Client: The target is a carrier domain-containing protein from Flavobacteriaceae: MQTETDTKTKVKNYIIESTFDDVEKIKDDTLIFEEGILDSMGLLFLIEFLQEEFNLTTSDEELVVENFQSINNIIAFIESKM

The starting antibody Fv is: VH: QVQLQESGPGLVKPSETLSLTCTVSGFSDGIQLYHWVRQAPGKGLEWLGVILSGGLTLYNTPFTSRLTISVDTSKNQFSLKLSSVTAADTAVYYCARSQGRALGHWGQGTLVTVSS VL: EIVLTQSPDFQSVTPKEKVTITCRASQSVSSLFHWYQQKPDQSPKLLIKHVSELASGIPSRFSGSGSGTDFTLTINSLEAEDAATYYCQQTGYKELTFGQGTKLEIK

Here is the predicted structure of the unmutated complex.
């Protein structure tokens, strides 16, 4: 079972790698899609990353921006599947 | 190792619908991203769209009114339909799967000619 | 839409020489930038992902570099089998886009 710090580090690093936006703009509660850090293609790649990195499955009903719109939401989603 | 194979008619009449299928050697559990890319003779590569194995799609903007991508997991297949074709839609059509946010696995391609 | 412009369109090259292909983006892109090789009558093959990571099975004579708007594919010691068309691609933004291609032929 991964620690909270390890999970947050992996997610934050993924977001930083996936965008050209200023790293200083990316905080745990930053609204990633609303602020244009990721777009709709970015969401699909994020879901693929979460499945691969954390060995998760995601249902169609779970594919909503609310589950993924910030690092905090993504971490909560990961923890809900563990 | 995943393998992809395109199939479908090689000749389509103008104004009709181009229809292709990609057969995957096996869908893995969970969500996978499958793409269609085409290449007109002597030209470069053009991304058409993507489907998640769960059915959600995104299309390249010029194609949104004519393109449908669908998946049938029971047959290990995903499909492309492009309506109202013209000679400009003549191309080799490739299916591909994402790997590390790049297109790491490609089918061998199938030529579709749009002609009277 | 992000336009990727490659240089040169075509180059006739001699084996053992160093070859450089460039790709310029119409605006800054993320590190989700890739290179593909396509030999005649074949499907594209992923060469380099994420700017500089060699794909599995790709010889070390291939390398990639760049950031922002300017990216480079280098072949350090060209071999005859490297005659192909090379495409850059970005996947950081919808719509996924490719460069127009660079064709390398052997002299």
């Amino acid at each position: 079972m991964q620690t909270e710090t390890d999970t947050k580090t992996k997610v934050k690093n993924y977001i930083i790698e996936s965008t050209f936006d200023d790293v200083e703009k990316i905080k745990d509660d930053t609204l990633i899609f609303e602020e244009g850090i990721l777009d709709s293609m970015g969401l699909l790649f994020l879901i693929e990353f979460l499945q691969e990195e954390f060995n998760l499955t995601t249902s169609d009903e779970e594919l909503v921006v609310e589950n993924f719109q910030s690092i905090n939401n993504i971490i909560a989603f990961i923890e809900s599947k563990m | 190792q995943v393998q992809l194979q395109e199939s479908g008619p090689g000749l389509v009449k103008p104004s009709e619908t181009l229809s292709l299928t990609c057969t995957v050697s096996g869908f893995s559990d969970g969500i996978q991203l499958y793409h269609w890319v085409r290449q007109a003779p002597g030209k470069g590569l053009e991304w058409l769209g993507v489907i998640l194995s769960g059915g959600l799609t995104l299309y390249n903007t010029p194609f949104t009114s004519r393109l449908t991508i669908s998946v049938d997991t029971s047959k290990n297949q995903f499909s492309l339909k492009l309506s109202s074709v013209t000679a400009a839609d003549t191309a080799v059509y490739y299916c591909a799967r994402s790997q590390g946010r790049a297109l790491g696995h490609w089918g061998q391609g199938t030529l579709v000619t749009v002609s009277s | 839409e992000i336009v990727l412009t490659q240089s040169p369109d075509f180059q006739s090259v001699t084996p053992k020489e160093k070859v450089t292909i460039t790709c310029r983006a119409s605006q800054s892109v993320s590190s989700l930038f890739h290179w593909y090789q396509q030999k005649p009558d074949q499907s594209p093959k992923l060469l380099i992902k994420h700017v500089s990571e060699l794909a599995s099975g790709i010889p070390s004579r291939f390398s990639g570099s760049g950031s922002g708007t300017d990216f480079t594919l280098t072949i350090n010691s060209l071999e005859a089998e490297d005659a192909a068309t090379y495409y850059c691609q970005q996947t950081g933004y919808k719509e996924l886009t490719f460069g127009q291609g660079t064709k390398l032929e052997i002299k």

Consultant: All structures and binding effects here are computed estimates, untested by experiment.

Client: Numbering sequentially along each chain, what do heavy-chain (HC) edits L33A and R101L do?

Consultant: This mutant comes out far behind in the prediction. In the starting design, our template, HC Leu33 rests against target Leu44, Phe45 and Glu48. HC Arg101 meets target Tyr14 and Phe45, forms a salt bridge with Glu17 and hydrogen-bonds to Ser18. Losing bulk and polar bonds could both hurt, but the mutant has no reliable pose.

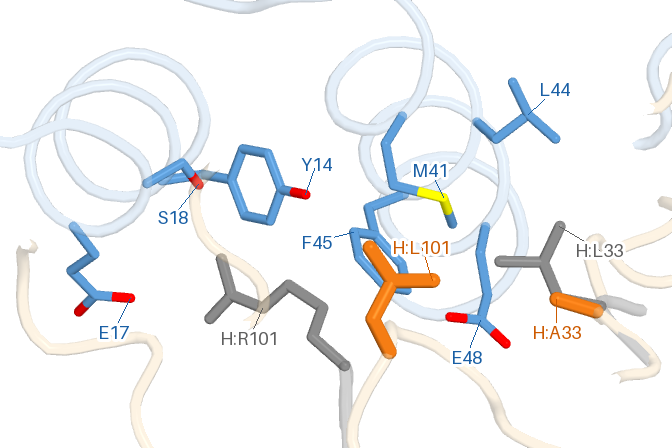
HC L33A and R101L are overlaid on the template pose near target Glu17, Leu44 and Phe45, with old side chains gray, new ones orange and target residues blue. Here and below, any dashes link polar atoms that lie close in one sampled model; only those that persist from model to model count as bonds in the text.

Client: What about HC L33I and V50A?

Consultant: The calculation disfavors them. HC Ile33 keeps leucine's partners, and HC Ala50 still touches target Met41. Alanine may cover that methionine less fully than valine, though the edits aren't separated.

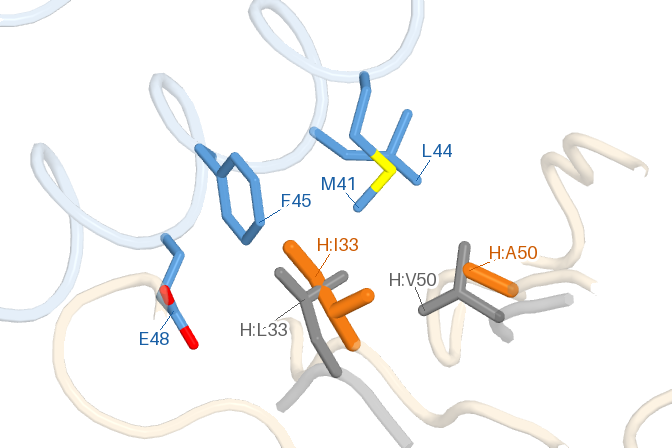
HC L33I and V50A appear with target Met41, Leu44, Phe45 and Glu48.

Client: And HC L33R with light-chain (LC) Y93S?

Consultant: Predicted binding is much weaker, with no dependable pose. LC Tyr93 only grazes target Phe20 and Asp39 in the template, so I suspect the charge introduced at HC 33, beside hydrophobic target Leu44 and Phe45.

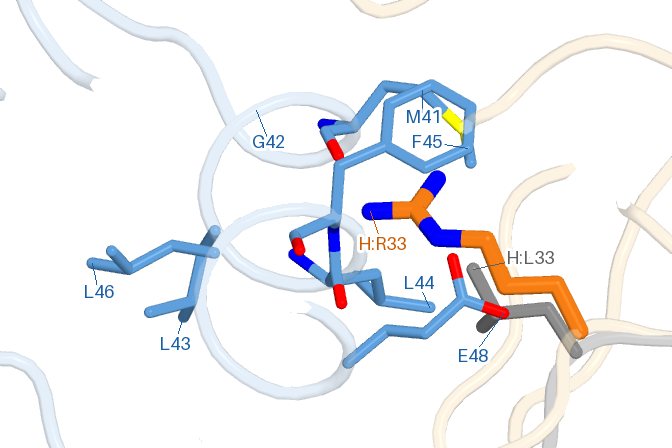
HC L33R is overlaid on the template pose near target Leu44, Phe45 and Glu48.

Client: How does HC L33Y fare alone?

Consultant: It is computed to be strongly unfavorable, and no convincing complex emerges. Tyrosine is probably too bulky for the space leucine fills against target Leu44 and Phase45's helix.

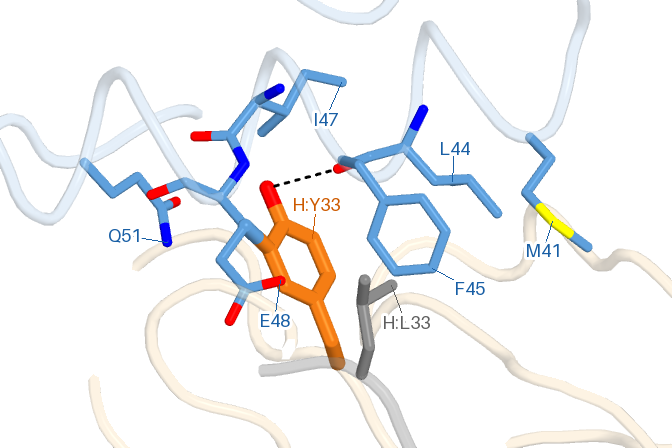
HC L33Y is shown with target Leu44, Phe45 and Glu48.

Client: What happens with HC L58W and LC T91Y?

Consultant: They come out behind in the prediction. HC Trp58 keeps target Ser40 and Met41 but loses Leu44, while LC Tyr91 keeps target Phe45 and adds a hydrogen bond to Glu48. The antibody shifts, perhaps to accommodate the larger rings. Despite new contacts elsewhere, HC Val50 leaves target Met41, and HC Arg101 leaves target Ser18 and Phe45.

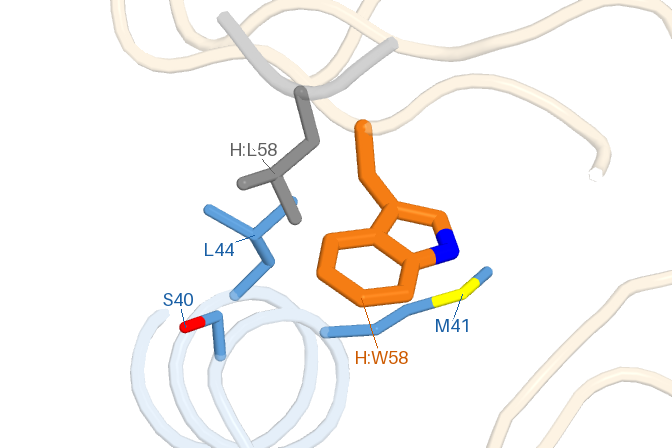
HC L58W appears with target Ser40, Met41 and Leu44.

Client: And LC G92I?

Consultant: It is predicted to bind more tightly and becomes the template. In the third LC binding loop, glycine only skims target Ser18 and Asp39. Isoleucine supplies a side chain that lies against target Thr19 and Phe20, plausibly burying nonpolar surface on that loop.

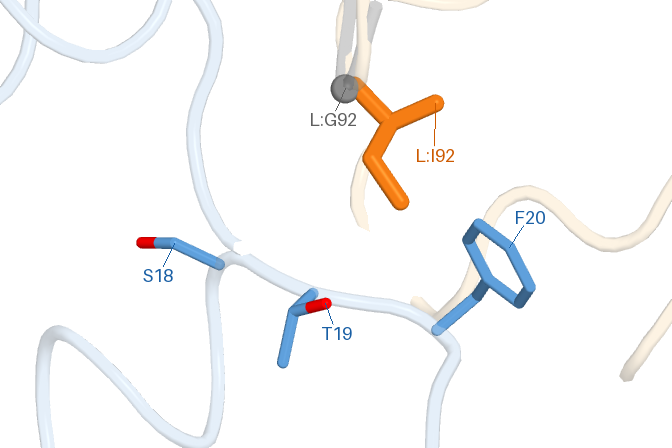
LC G92I is shown with target Ser18, Thr19 and Phe20.

Client: What do HC R101N and LC L32I do?

Consultant: The prediction is essentially unchanged, so the template stays. HC Asn101 still touches target Phe45 and hydrogen-bonds to Tyr14 instead of Ser18. LC Ile32 keeps target Ser18 and adds Glu17. Arginine's charge thus seems dispensable, at least in this pairing.

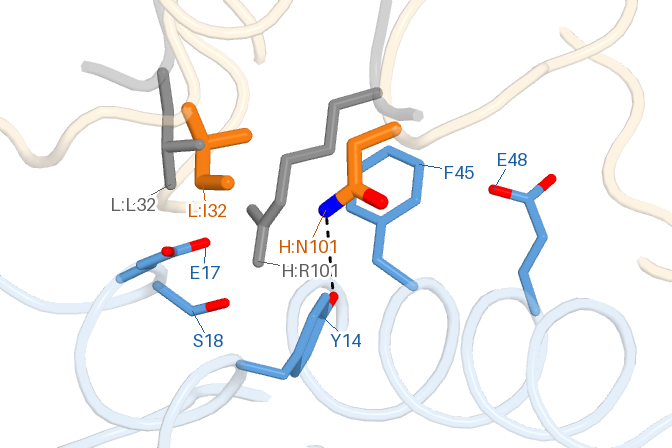
HC R101N and LC L32I appear with target Tyr14, Glu17, Ser18 and Phe45.

Client: How about LC K94G?

Consultant: It is disfavored by the calculation. The backbone hydrogen bond to target Asp39 survives, so the contacts don't explain this. Glycine might make the loop too flexible.

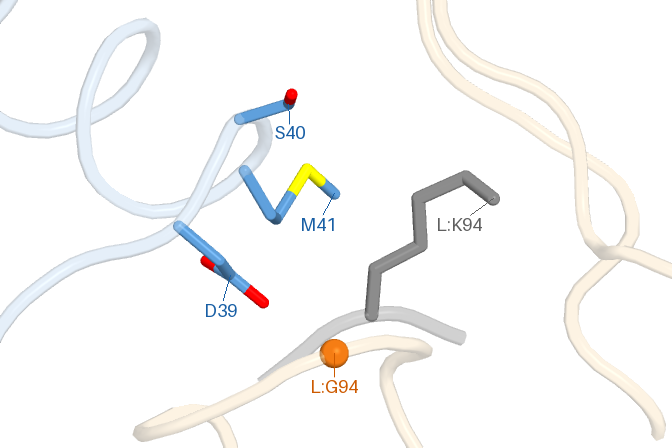
LC K94G is shown with target Asp39, Ser40 and Met41.

Client: And HC R101W with LC Q27E?

Consultant: That mutant falls far behind in the prediction and cannot be placed reliably. Tryptophan may fit poorly where HC Arg101 bonds to target Ser18. LC Gln27 only brushes target Phe20, but adding negative charge near an acidic target could also hurt.

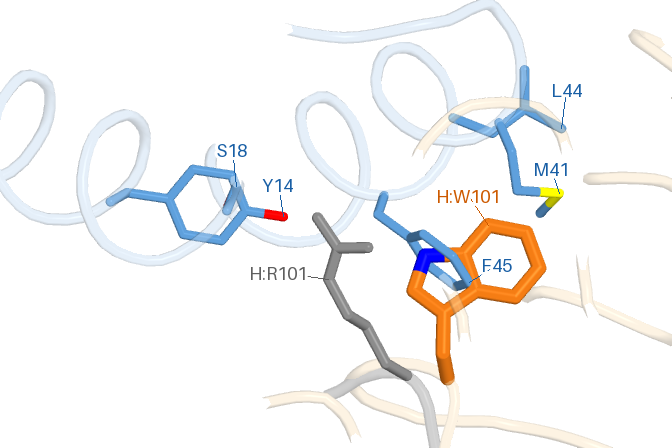
HC R101W is overlaid on the template pose near target Tyr14, Ser18 and Phe45.

Client: What about LC S30Y and L32I?

Consultant: They come out level in the calculation and aren't kept. LC Tyr30 trades serine's hydrogen bond to the target Glu17 backbone for packing against Thr19 and Phe20, while LC Ile32 retains target Ser18. LC Ser28 and Ile92 lose contacts with that same loop, so gains and losses may cancel.

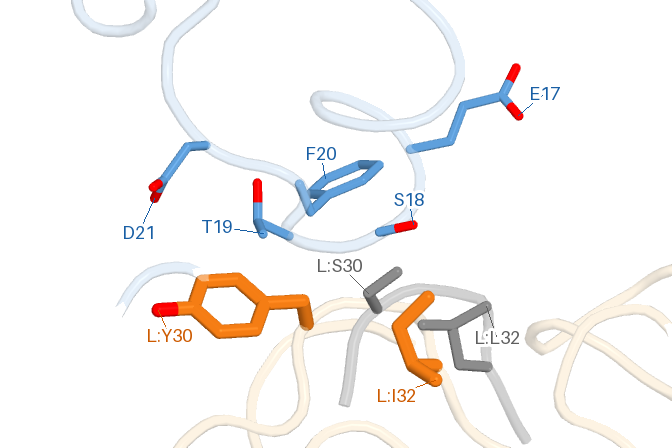
LC S30Y and L32I appear with target Glu17, Ser18, Thr19 and Phe20.

Client: And HC L33I with L56Y?

Consultant: Predicted binding hardly moves, and the template stands. HC Ile33 keeps the same partners, and HC Tyr56 meets target Leu44 as leucine does. Isoleucine looks tolerable at HC 33, which casts suspicion on V50A in the earlier pair.

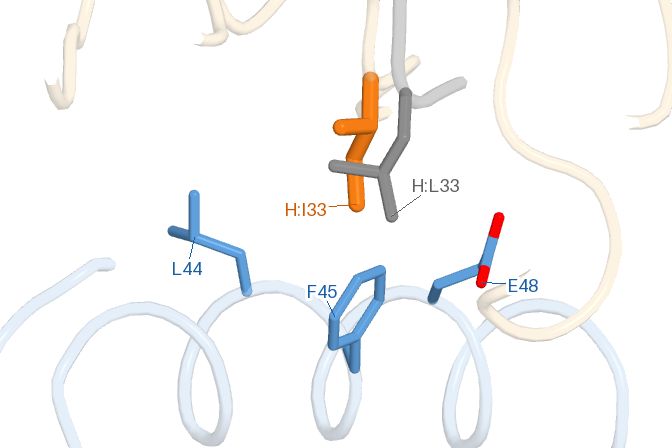
HC L33I is shown with target Leu44, Phe45 and Glu48.

Client: What do HC I31F and LC S30N do?

Consultant: The calculation favors them, and both enter the template. HC Phe31 stays against target Gln51, though without the backbone hydrogen bond, and exchanges Ile47 for Thr57. Where serine bonds only to the target Glu17 backbone, LC Asn30 reaches the backbones of Ile16, Glu17 and Thr19. Its amide can donate and accept hydrogen bonds, which may suit this helix end, but neither edit can be credited alone.

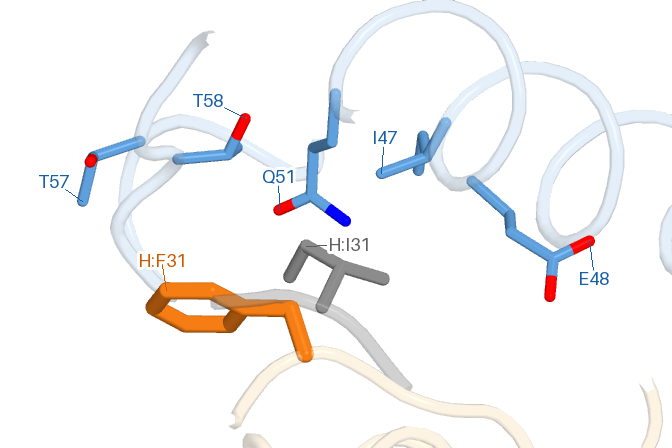
HC I31F appears with target Ile47, Gln51 and Thr57.

Client: How about HC G54A?

Consultant: It is computed to be neutral and is left out. Glycine scarcely reaches target Asp60, and alanine adds only a glancing contact with Leu63, probably too little to matter.

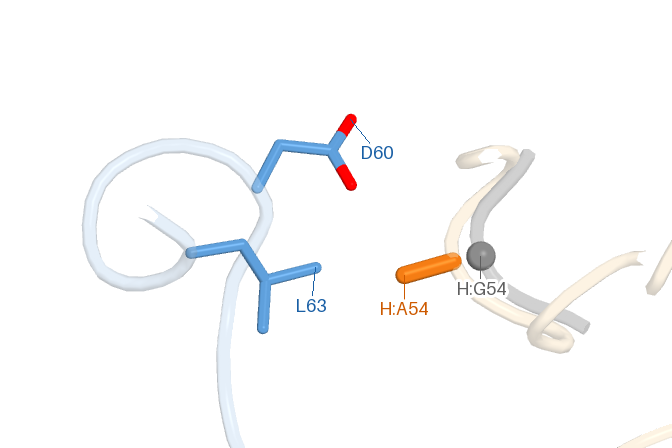
HC G54A is shown with target Asp60 and Leu63.

Client: And HC L33Y with S98A?

Consultant: This mutant is predicted to bind far more weakly, with no trustworthy pose. HC Ser98 lies at the fringe of target Phe45 and Glu48, and trimming it apparently cannot rescue tyrosine at HC 33.

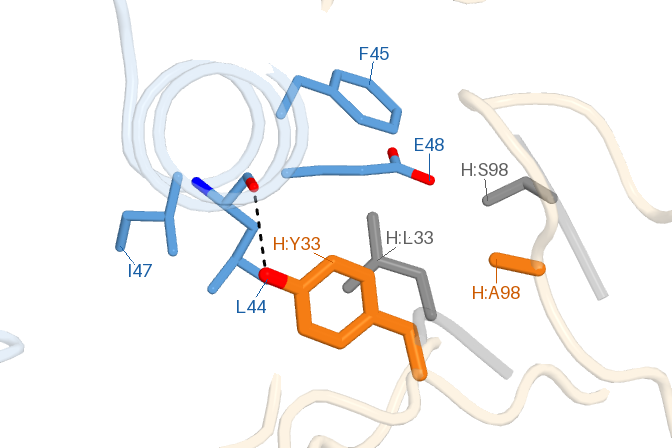
HC L33Y and S98A appear with target Leu44, Phe45 and Glu48.

Client: What happens with HC L103F and LC Y93R?

Consultant: They come out ahead in the prediction and are carried forward. LC Tyr93 hydrogen-bonds to target Thr19 and the Phe20 backbone. Arginine instead bonds to the backbones of target Gly36 and Ile37 while lying along Phe20 and Asp39. Its long, positive side chain plausibly suits backbone carbonyls near an acid. Neither residue at HC 103 makes steady target contact, though an indirect contribution is possible.

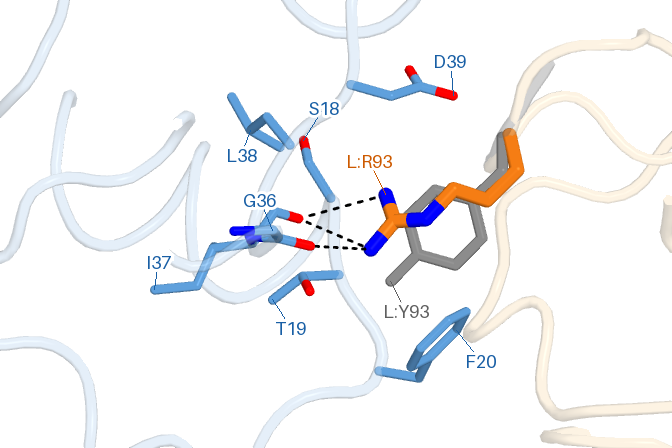
LC Y93R is shown with target Phe20, Gly36, Ile37 and Asp39.

Client: And LC S28K with I92G?

Consultant: The pair is computed to be unfavorable. LC 28 only grazes target Phe20 either way, whereas LC Gly92 gives up packing against target Ser18, Thr19 and Phe20. That loss is the likelier cause, consistent with G92I alone.

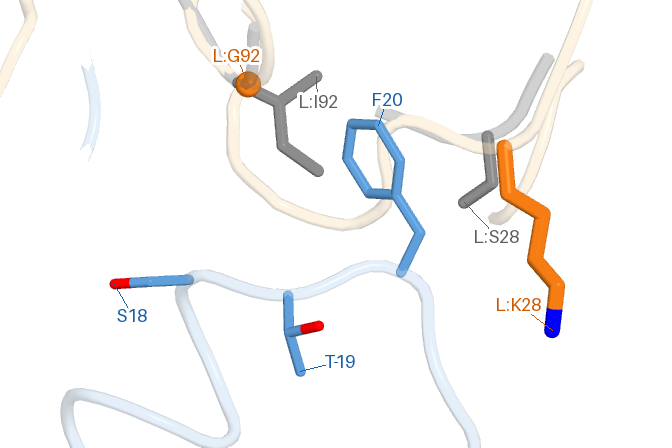
LC S28K and I92G appear with target Ser18, Thr19 and Phe20.

Client: Which design leads overall?

Consultant: The one carrying HC I31F and L103F with LC S30N, G92I and Y93R, far ahead of the start in the prediction: VH: QVQLQESGPGLVKPSETLSLTCTVSGFSDGFQLYHWVRQAPGKGLEWLGVILSGGLTLYNTPFTSRLTISVDTSKNQFSLKLSSVTAADTAVYYCARSQGRAFGHWGQGTLVTVSS VL: EIVLTQSPDFQSVTPKEKVTITCRASQSVNSLFHWYQQKPDQSPKLLIKHVSELASGIPSRFSGSGSGTDFTLTINSLEAEDAATYYCQQTIRKELTFGQGTKLEIK

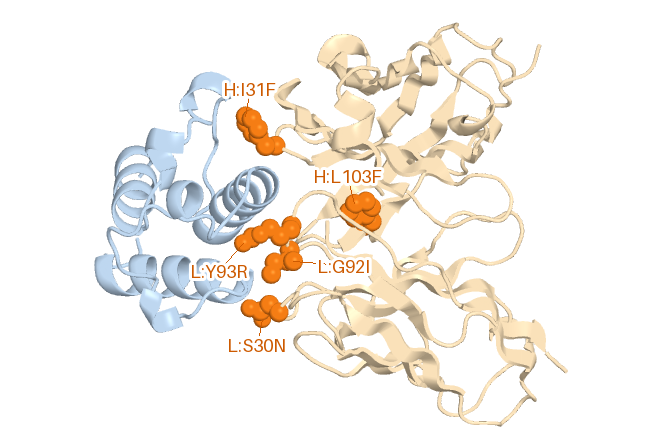
The final complex shows the target in pale blue and the binder in pale orange, with side chains changed from the start as orange spheres.

Client: What does this target want from a binder?

Consultant: The predictions favor moderately sized hydrophobic side chains over target Met41, Leu44 and Phe45, supplied by HC Leu33, Val50 and Leu58 and LC Leu96. They also favor LC Ile92 against target Thr19 and Phe20, and a hydrogen-bonding residue at HC 101 near target Tyr14 and Ser18. LC Asn30 and Arg93 bond to the target backbone, and HC Phe31 sits by target Gln51, although their support comes from paired edits.

The calculations argue against tyrosine at HC 33 and glycine at LC 92 or 94. Paired edits also suggest avoiding alanine or arginine at HC 33, alanine at HC 50, leucine or tryptophan at HC 101, and large rings at HC 58 and LC 91 together.